Scientist: The target is Group-specific protein from Bacillus: MKLYFKDIHLGDISNANGDGFWMYGDINFTNNISDFKEFLNKMVDENNPSLDDVNPILLDENNWFVSKNDQLEGIGIPAVYFDSNEIEWRWR

The starting nanobody, numbered sequentially along the chain, is: QVQLQESGGGLVQAGGSLRLSCAASGNTSSIRHMGWYRQAPGKERELVAGIINRALTAYADSVKGRFTISRDNAKNTVYLQMNSLKPEDTAVYYCAVRISSRGGGGDEYNYWGQGTQVTVSS

Every structure and effect here is a computational prediction, judged at the binding interface rather than measured.

The first mutant carries p.Ser30Gly, p.Arg32Ala and p.Arg54Lys. In CDR1, Ser30 grazes target Glu46, while Arg32 lies against Tyr81 and forms a salt bridge with Glu86. In CDR2, Arg54 hydrogen-bonds to target Asn48 and Pro49 and touches Leu51. Would this make a poorer binder?

Colleague: Yes, a poorer one is predicted, with no reliable placement on the target. Lysine keeps arginine's charge but has fewer ways to hydrogen-bond, which may matter, though the mutations can't be judged separately.

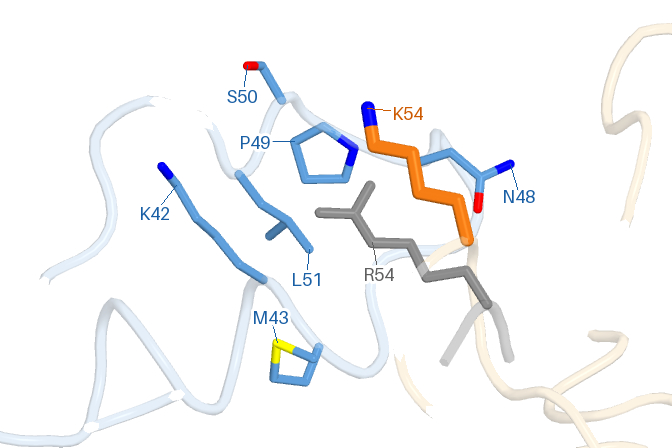
Binder p.Arg54Lys near target Asn48, Pro49 and Leu51, with the old side chain gray, the new one orange and target residues blue. Only one of the repeated predictions is pictured each time, with dashes for its possible hydrogen bonds; the text goes by what most predictions agree on, which may be fewer bonds.

Scientist: Next are p.Leu56Asn, p.Ala58Ser and p.Arg102Thr. Leu56 rests on target Ile77 and Ala79, and Ala58 on Phe21 and Trp22. In CDR3, Arg102 touches target Tyr24 and pairs with Asp26 and Glu86. Should I worry about binding?

Colleague: No, predicted binding is about the same, so the starting design remains the current lead. Asn56 hydrogen-bonds to target Arg90 and the Ile77 backbone, Ser58 keeps the aromatic contacts, and Thr102 touches Ser84. New hydrogen bonds may offset the lost salt bridges.

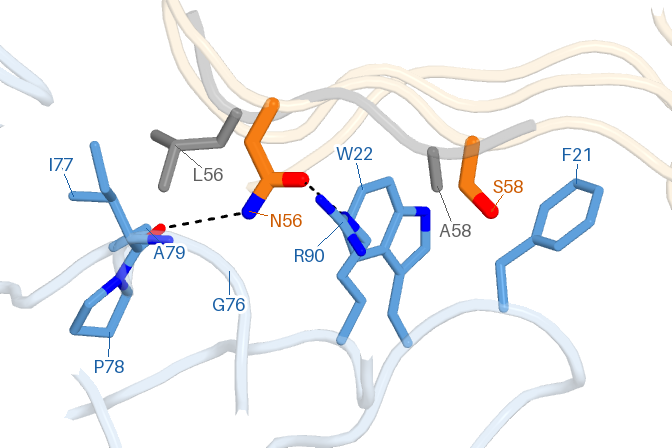
Binder p.Leu56Asn and p.Ala58Ser near target Phe21, Trp22, Ile77 and Arg90.

Scientist: Do p.Ser29Ala, p.Arg32Asn and p.Ile51Leu reduce the hold? Ser29 only brushes target Glu46 and Ile51 brushes Trp22, while Arg32 engages Tyr81 and Glu86.

Colleague: Yes, the predicted hold is greatly reduced, and no dependable complex emerges. Asparagine may be too short to cover target Tyr81, or Leu51 may disturb the base of CDR2.

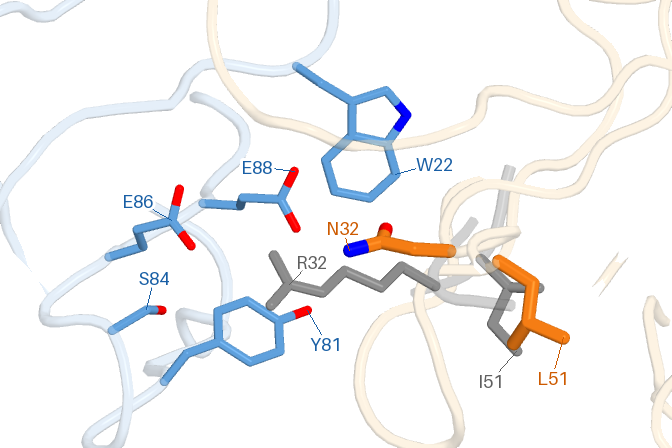
Binder p.Arg32Asn and p.Ile51Leu near target Trp22, Tyr81 and Glu86.

Scientist: Should p.Arg32His, p.Ile52Lys and p.Ser101Tyr be avoided? Besides Arg32's contacts, these involve Ile52, against target Trp22 and Glu88, and Ser101, just reaching Glu86.

Colleague: Yes, predicted binding drops, and the docking is uncertain. Even with target Glu88 nearby, a long, charged lysine may fit badly where compact isoleucine meets the tryptophan ring.

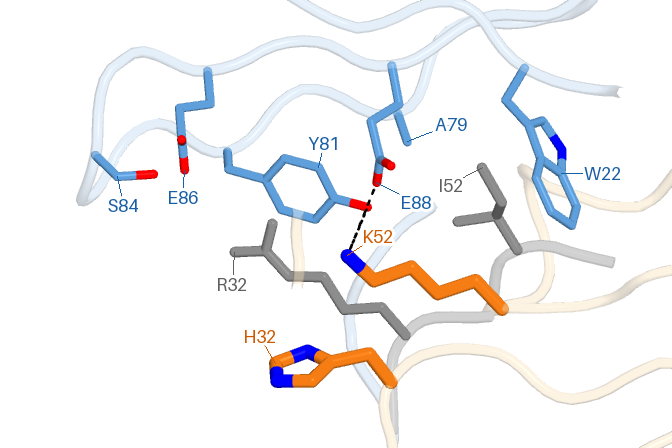
Binder p.Ile52Lys and p.Arg32His near target Trp22, Tyr81, Glu86 and Glu88.

Scientist: Suppose p.His33Phe, p.Ile52Tyr and p.Arg54Lys were present. His33 hydrogen-bonds to target Glu88 and, like Ile52, touches Trp22, while Arg54 holds the Asn48 loop. Would binding be poorer?

Colleague: Yes, far poorer in the prediction, without a trustworthy pose. Phenylalanine can't supply that hydrogen bond, and the larger rings may crowd target Trp22.

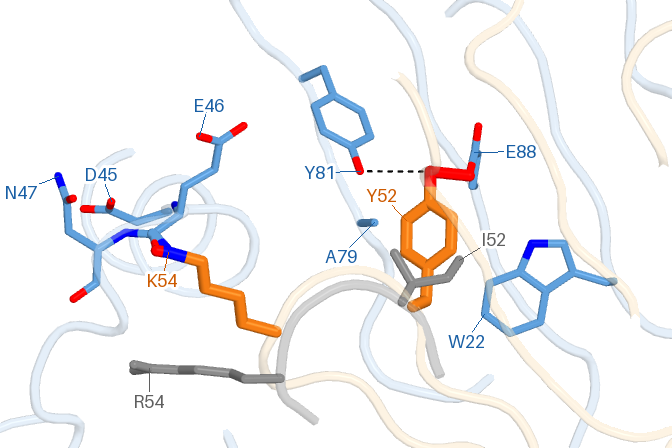
Binder p.Arg54Lys and p.Ile52Tyr near target Trp22, Glu46 and Tyr81.

Scientist: Might p.Ile52Asp, p.Arg102Tyr and p.Glu108Lys wreck binding? Ile52 meets target Trp22 and Glu88, Arg102 pairs with Asp26 and Glu86, and Glu108 sits beside the similarly charged Asp19.

Colleague: Binding is predicted to worsen, and the binder finds no settled position. Aspartate would trade a hydrophobic contact for a negative charge near target Glu88, perhaps outweighing any relief at Asp19.

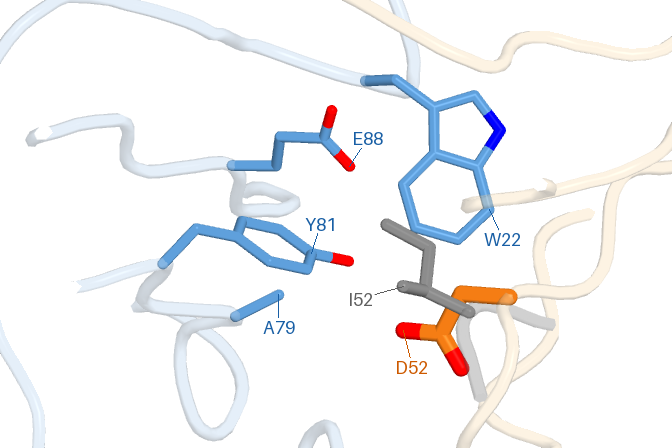
Binder p.Ile52Asp near target Trp22, Ala79 and Glu88.

Scientist: Do p.Arg32Tyr, p.Leu56Ile and p.Ala58Gly loosen the hold? Arg32 engages target Tyr81 and Glu86, Leu56 meets Ile77 and Ala79, and Ala58 meets Phe21 and Trp22.

Colleague: No, the predicted hold becomes firmer, and this is now the current lead. Ile56 nestles against target Trp22, Met43 and Ala79, and binder Ile52 also reaches Ala79. Gly58 only skims the surface, and Tyr32 has no lasting contact, so Arg32's salt bridge is dispensable here. A better hydrophobic fit for CDR2 may explain the gain.

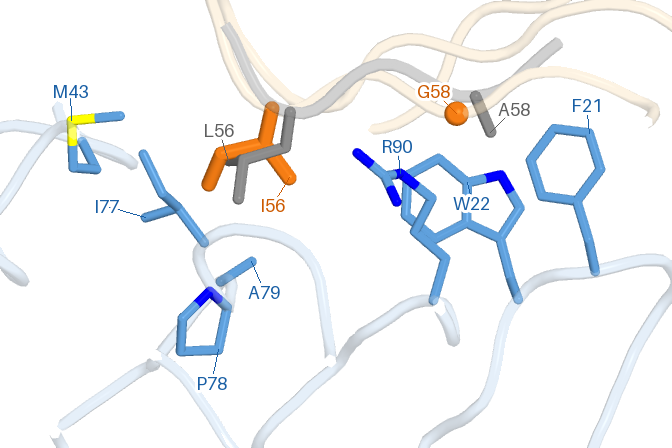
Binder p.Leu56Ile and p.Ala58Gly near target Phe21, Trp22, Met43 and Ala79.

Scientist: Should p.Ile56Leu, p.Gly58Asp and p.Arg102Gln be avoided? Ile56 occupies that hydrophobic patch, Gly58 skims target Phe21, Trp22 and Arg90, and Arg102 now just grazes Glu86.

Colleague: Yes, predicted binding drops sharply, with no credible pose. Leu56 worked in the starting design, so I suspect aspartate's charge and bulk beside the target's aromatic rings.

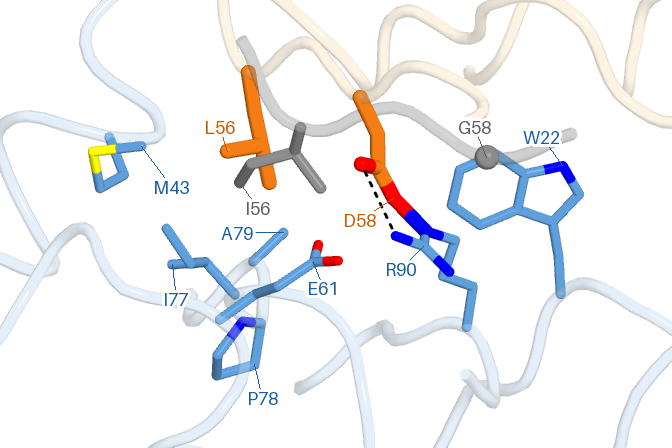
Binder p.Ile56Leu and p.Gly58Asp near target Trp22, Met43, Ala79 and Arg90.

Scientist: Suppose we have p.Asn53Leu, p.Tyr59Phe and p.Gly103Asp. Asn53 hydrogen-bonds to the backbone of target Met43 and Asp45 and touches Val44. Tyr59 brushes target Phe21, and Gly103 brushes Glu86. A poorer binder?

Colleague: Yes, a much poorer one is predicted. Leu53 still touches target Val44 but loses the hydrogen bonds, and binder Arg54 loses its bond to the Asn48 backbone. Phe59 and Asp103 remain peripheral. Probably the target's backbone needs a polar partner here, and Asp103 may also repel Glu86.

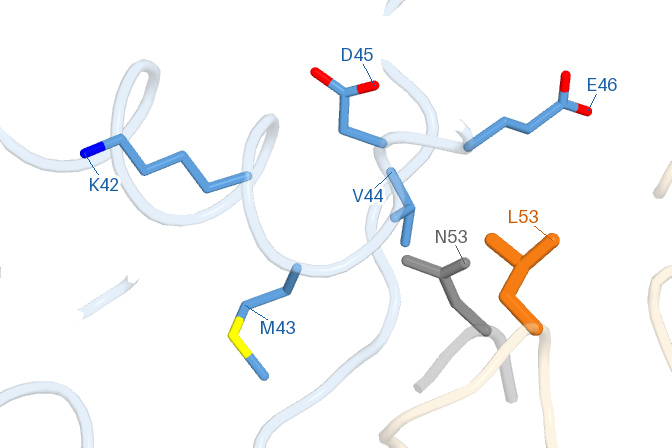
Binder p.Asn53Leu near target Met43, Val44 and Asp45.

Scientist: Should I worry about p.Ile51Val, p.Ile52Leu and p.Gly103Asp? Ile52 lies against target Trp22, Ala79 and Glu88, whereas Ile51 hardly meets Trp22 and Gly103 hardly meets Glu86.

Colleague: Yes, binding is predicted to worsen greatly, and the placement is unreliable. Leucine branches farther from the backbone than isoleucine and may fit badly, though Asp103 is again a suspect.

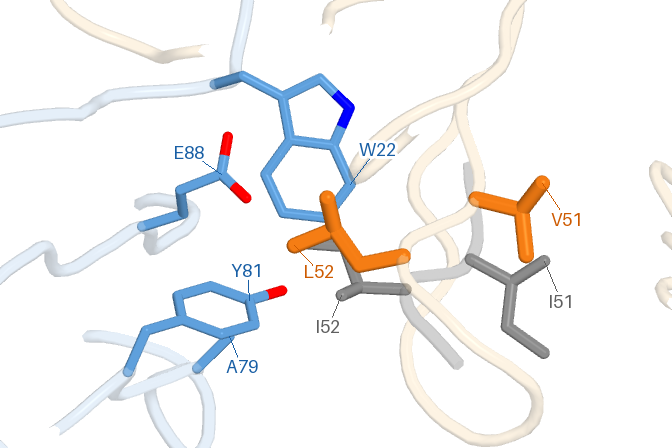
Binder p.Ile52Leu and p.Ile51Val near target Trp22, Ala79 and Glu88.

Scientist: Do p.Tyr59Thr, p.Arg102Lys and p.Glu108Gly reduce the hold? Tyr59 and Arg102 lightly touch target Phe21 and Glu86 respectively, and Glu108 sits close to the acidic Asp19 and Glu88.

Colleague: No, the modelled hold is firmer, making this the current lead. Lys102 settles against target Glu86, while Thr59 and Gly108 make only glancing contacts. Removing a negative charge from an acidic neighborhood plausibly helps.

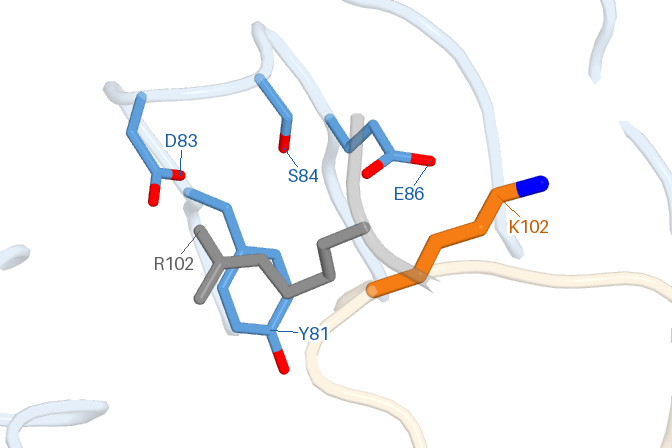
Binder p.Arg102Lys near target Asp83, Ser84 and Glu86.

Scientist: Should p.Ser29Arg, p.Gly105Val and p.Gly108Tyr be avoided? The old residues just skim target Glu46, Tyr24 and Asp19, respectively.

Colleague: Not necessarily; the prediction is about neutral, and the current lead stays. Tyr108 lies against target Asp19 and Tyr24 and hydrogen-bonds to Glu88, while Arg29 and Val105 contribute little contact. Binder Arg54 loses target Leu51, but the contacts don't clearly explain why the gains bring no benefit.

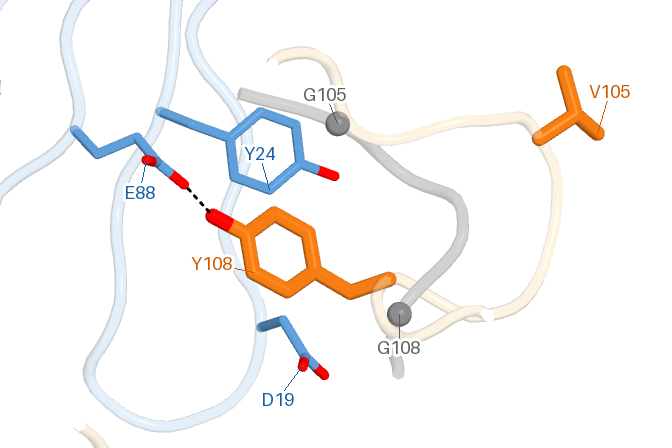
Binder p.Gly108Tyr and p.Gly105Val near target Asp19, Tyr24 and Glu88.

Scientist: Suppose p.Ser30Ala, p.Gly58Lys and p.Arg98Leu were present. Ser30 grazes target Glu46, Gly58 skims Phe21, Trp22 and Arg90, and CDR3's Arg98 forms a salt bridge with Glu88. Would binding be poorer?

Colleague: Yes, far poorer by prediction, with no convincing complex. Leucine can't form that salt bridge, and lysine may crowd the target's rings or repel Arg90.

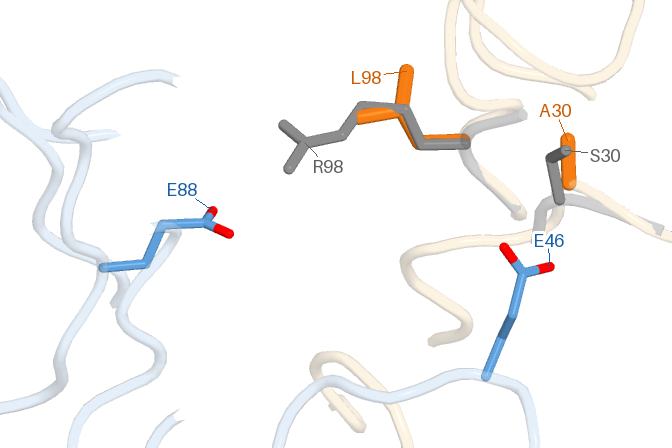
Binder p.Arg98Leu and p.Ser30Ala, laid onto the earlier design's pose, near target Glu46 and Glu88.

Scientist: Could p.Ile52Val, p.Asn53Thr and p.Ser100Pro wreck binding? Ile52 contacts target Trp22, Ala79 and Glu88, Asn53 bonds to the Met43 and Asp45 backbone, and Ser100 has no consistent partner.

Colleague: No, they are predicted to enhance it, and this becomes the current lead. The pose shifts: Val52 meets target Trp22, Val44 and Ala79, Thr53 keeps the Met43 bond, and Pro100 brushes Glu86. Binder Tyr32 now reaches target Tyr81 and Glu86 and hydrogen-bonds to Ser84, though Arg54 gives up Pro49 and Leu51. Compact, branched side chains may let the binder seat better.

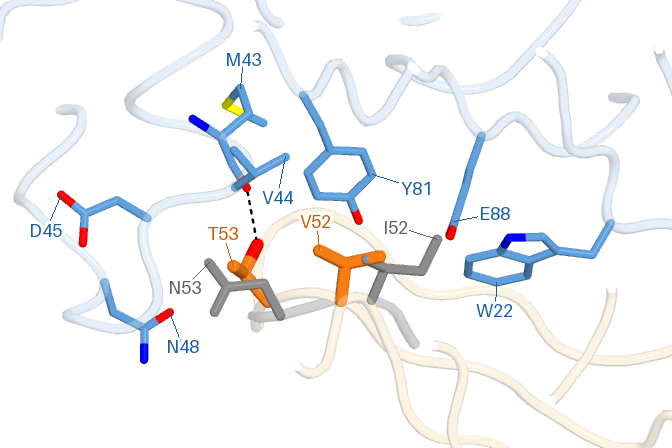
Binder p.Asn53Thr and p.Ile52Val near target Trp22, Met43, Val44 and Asp45.

Scientist: Do p.His33Thr, p.Ser101Lys and p.Asp107Pro weaken the hold? His33 touches target Trp22 and Tyr24 and hydrogen-bonds to Glu88, Ser101's backbone bonds to Glu86, and Asp107 has no regular contact.

Colleague: No, the computed hold strengthens, so this is the current lead. Thr33 keeps the Trp22 contact and Glu88 bond. Lys101 retains the backbone bond and adds a salt bridge to target Asp26, while Pro107 grazes Tyr24. A more positive CDR3 probably suits this acidic surface.

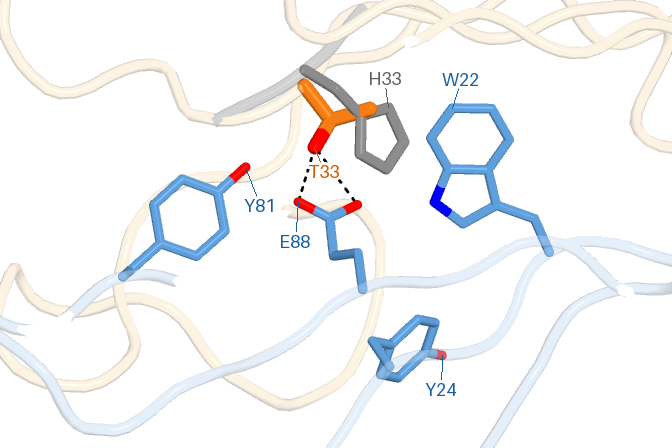
Binder p.His33Thr near target Trp22, Tyr24 and Glu88.

Scientist: Should p.Arg54Lys, p.Gly58Lys and p.Gly108Val be avoided? Arg54 lies against target Asn48 and bonds to it through its own backbone. Gly58 skims target Phe21 and Trp22, and Gly108 skims Tyr24.

Colleague: Yes, predicted binding falls steeply, leaving the pose in doubt. Position 108 tolerated tyrosine, so suspicion falls on the lysines, each seen only in weaker mutants but never alone.

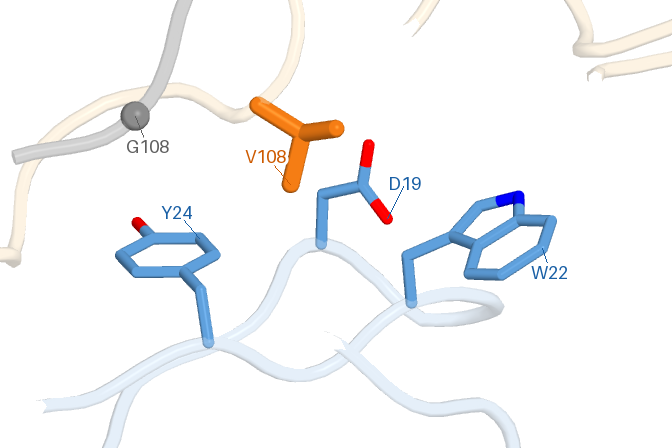
Binder p.Gly108Val near target Asp19, Trp22 and Tyr24.

Scientist: Which design is best overall?

Colleague: The current lead, which has a confidently modelled interface and is predicted to bind far better than the start. It carries p.Arg32Tyr, p.His33Thr, p.Ile52Val, p.Asn53Thr, p.Leu56Ile, p.Ala58Gly, p.Tyr59Thr, p.Ser100Pro, p.Ser101Lys, p.Arg102Lys, p.Asp107Pro and p.Glu108Gly.

Its sequence is: QVQLQESGGGLVQAGGSLRLSCAASGNTSSIYTMGWYRQAPGKERELVAGIVTRAITGTADSVKGRFTISRDNAKNTVYLQMNSLKPEDTAVYYCAVRIPKKGGGGPGYNYWGQGTQVTVSS

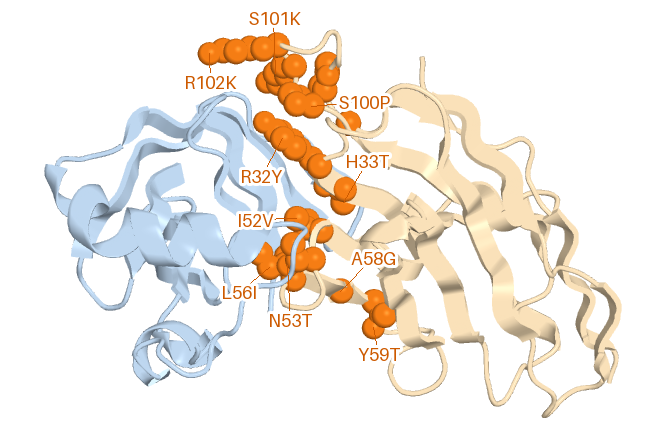
The whole final complex, with the target pale blue, the binder pale orange and side chains that differ from the start as orange spheres.

Scientist: So what does this target want from a binder?

Colleague: The predictions favor compact, branched hydrophobic side chains at binder positions 52 and 56, against the patch formed by target Trp22, Met43, Val44 and Ala79. They favor small hydrogen-bond donors at 33 and 53, for target Glu88 and the Met43 backbone, along with Tyr32 against target Tyr81, Arg54 beside Asn48, and a tiny residue at 58. In CDR3, positive Arg98 and Lys101 complement target Asp26, Glu86 and Glu88. The binder's framework contributes too, with Tyr37 bonding to target Asp19 and Leu47 against Phe21 and Trp22.

The mutations always came in groups, so these preferences are inferences. The predictions argue against leucine or aromatic or charged residues at 52, charged residues at 58, lysine at 54, losing the polar contacts at 33, 53 or 98, and acidic CDR3 residues facing the target's own acids.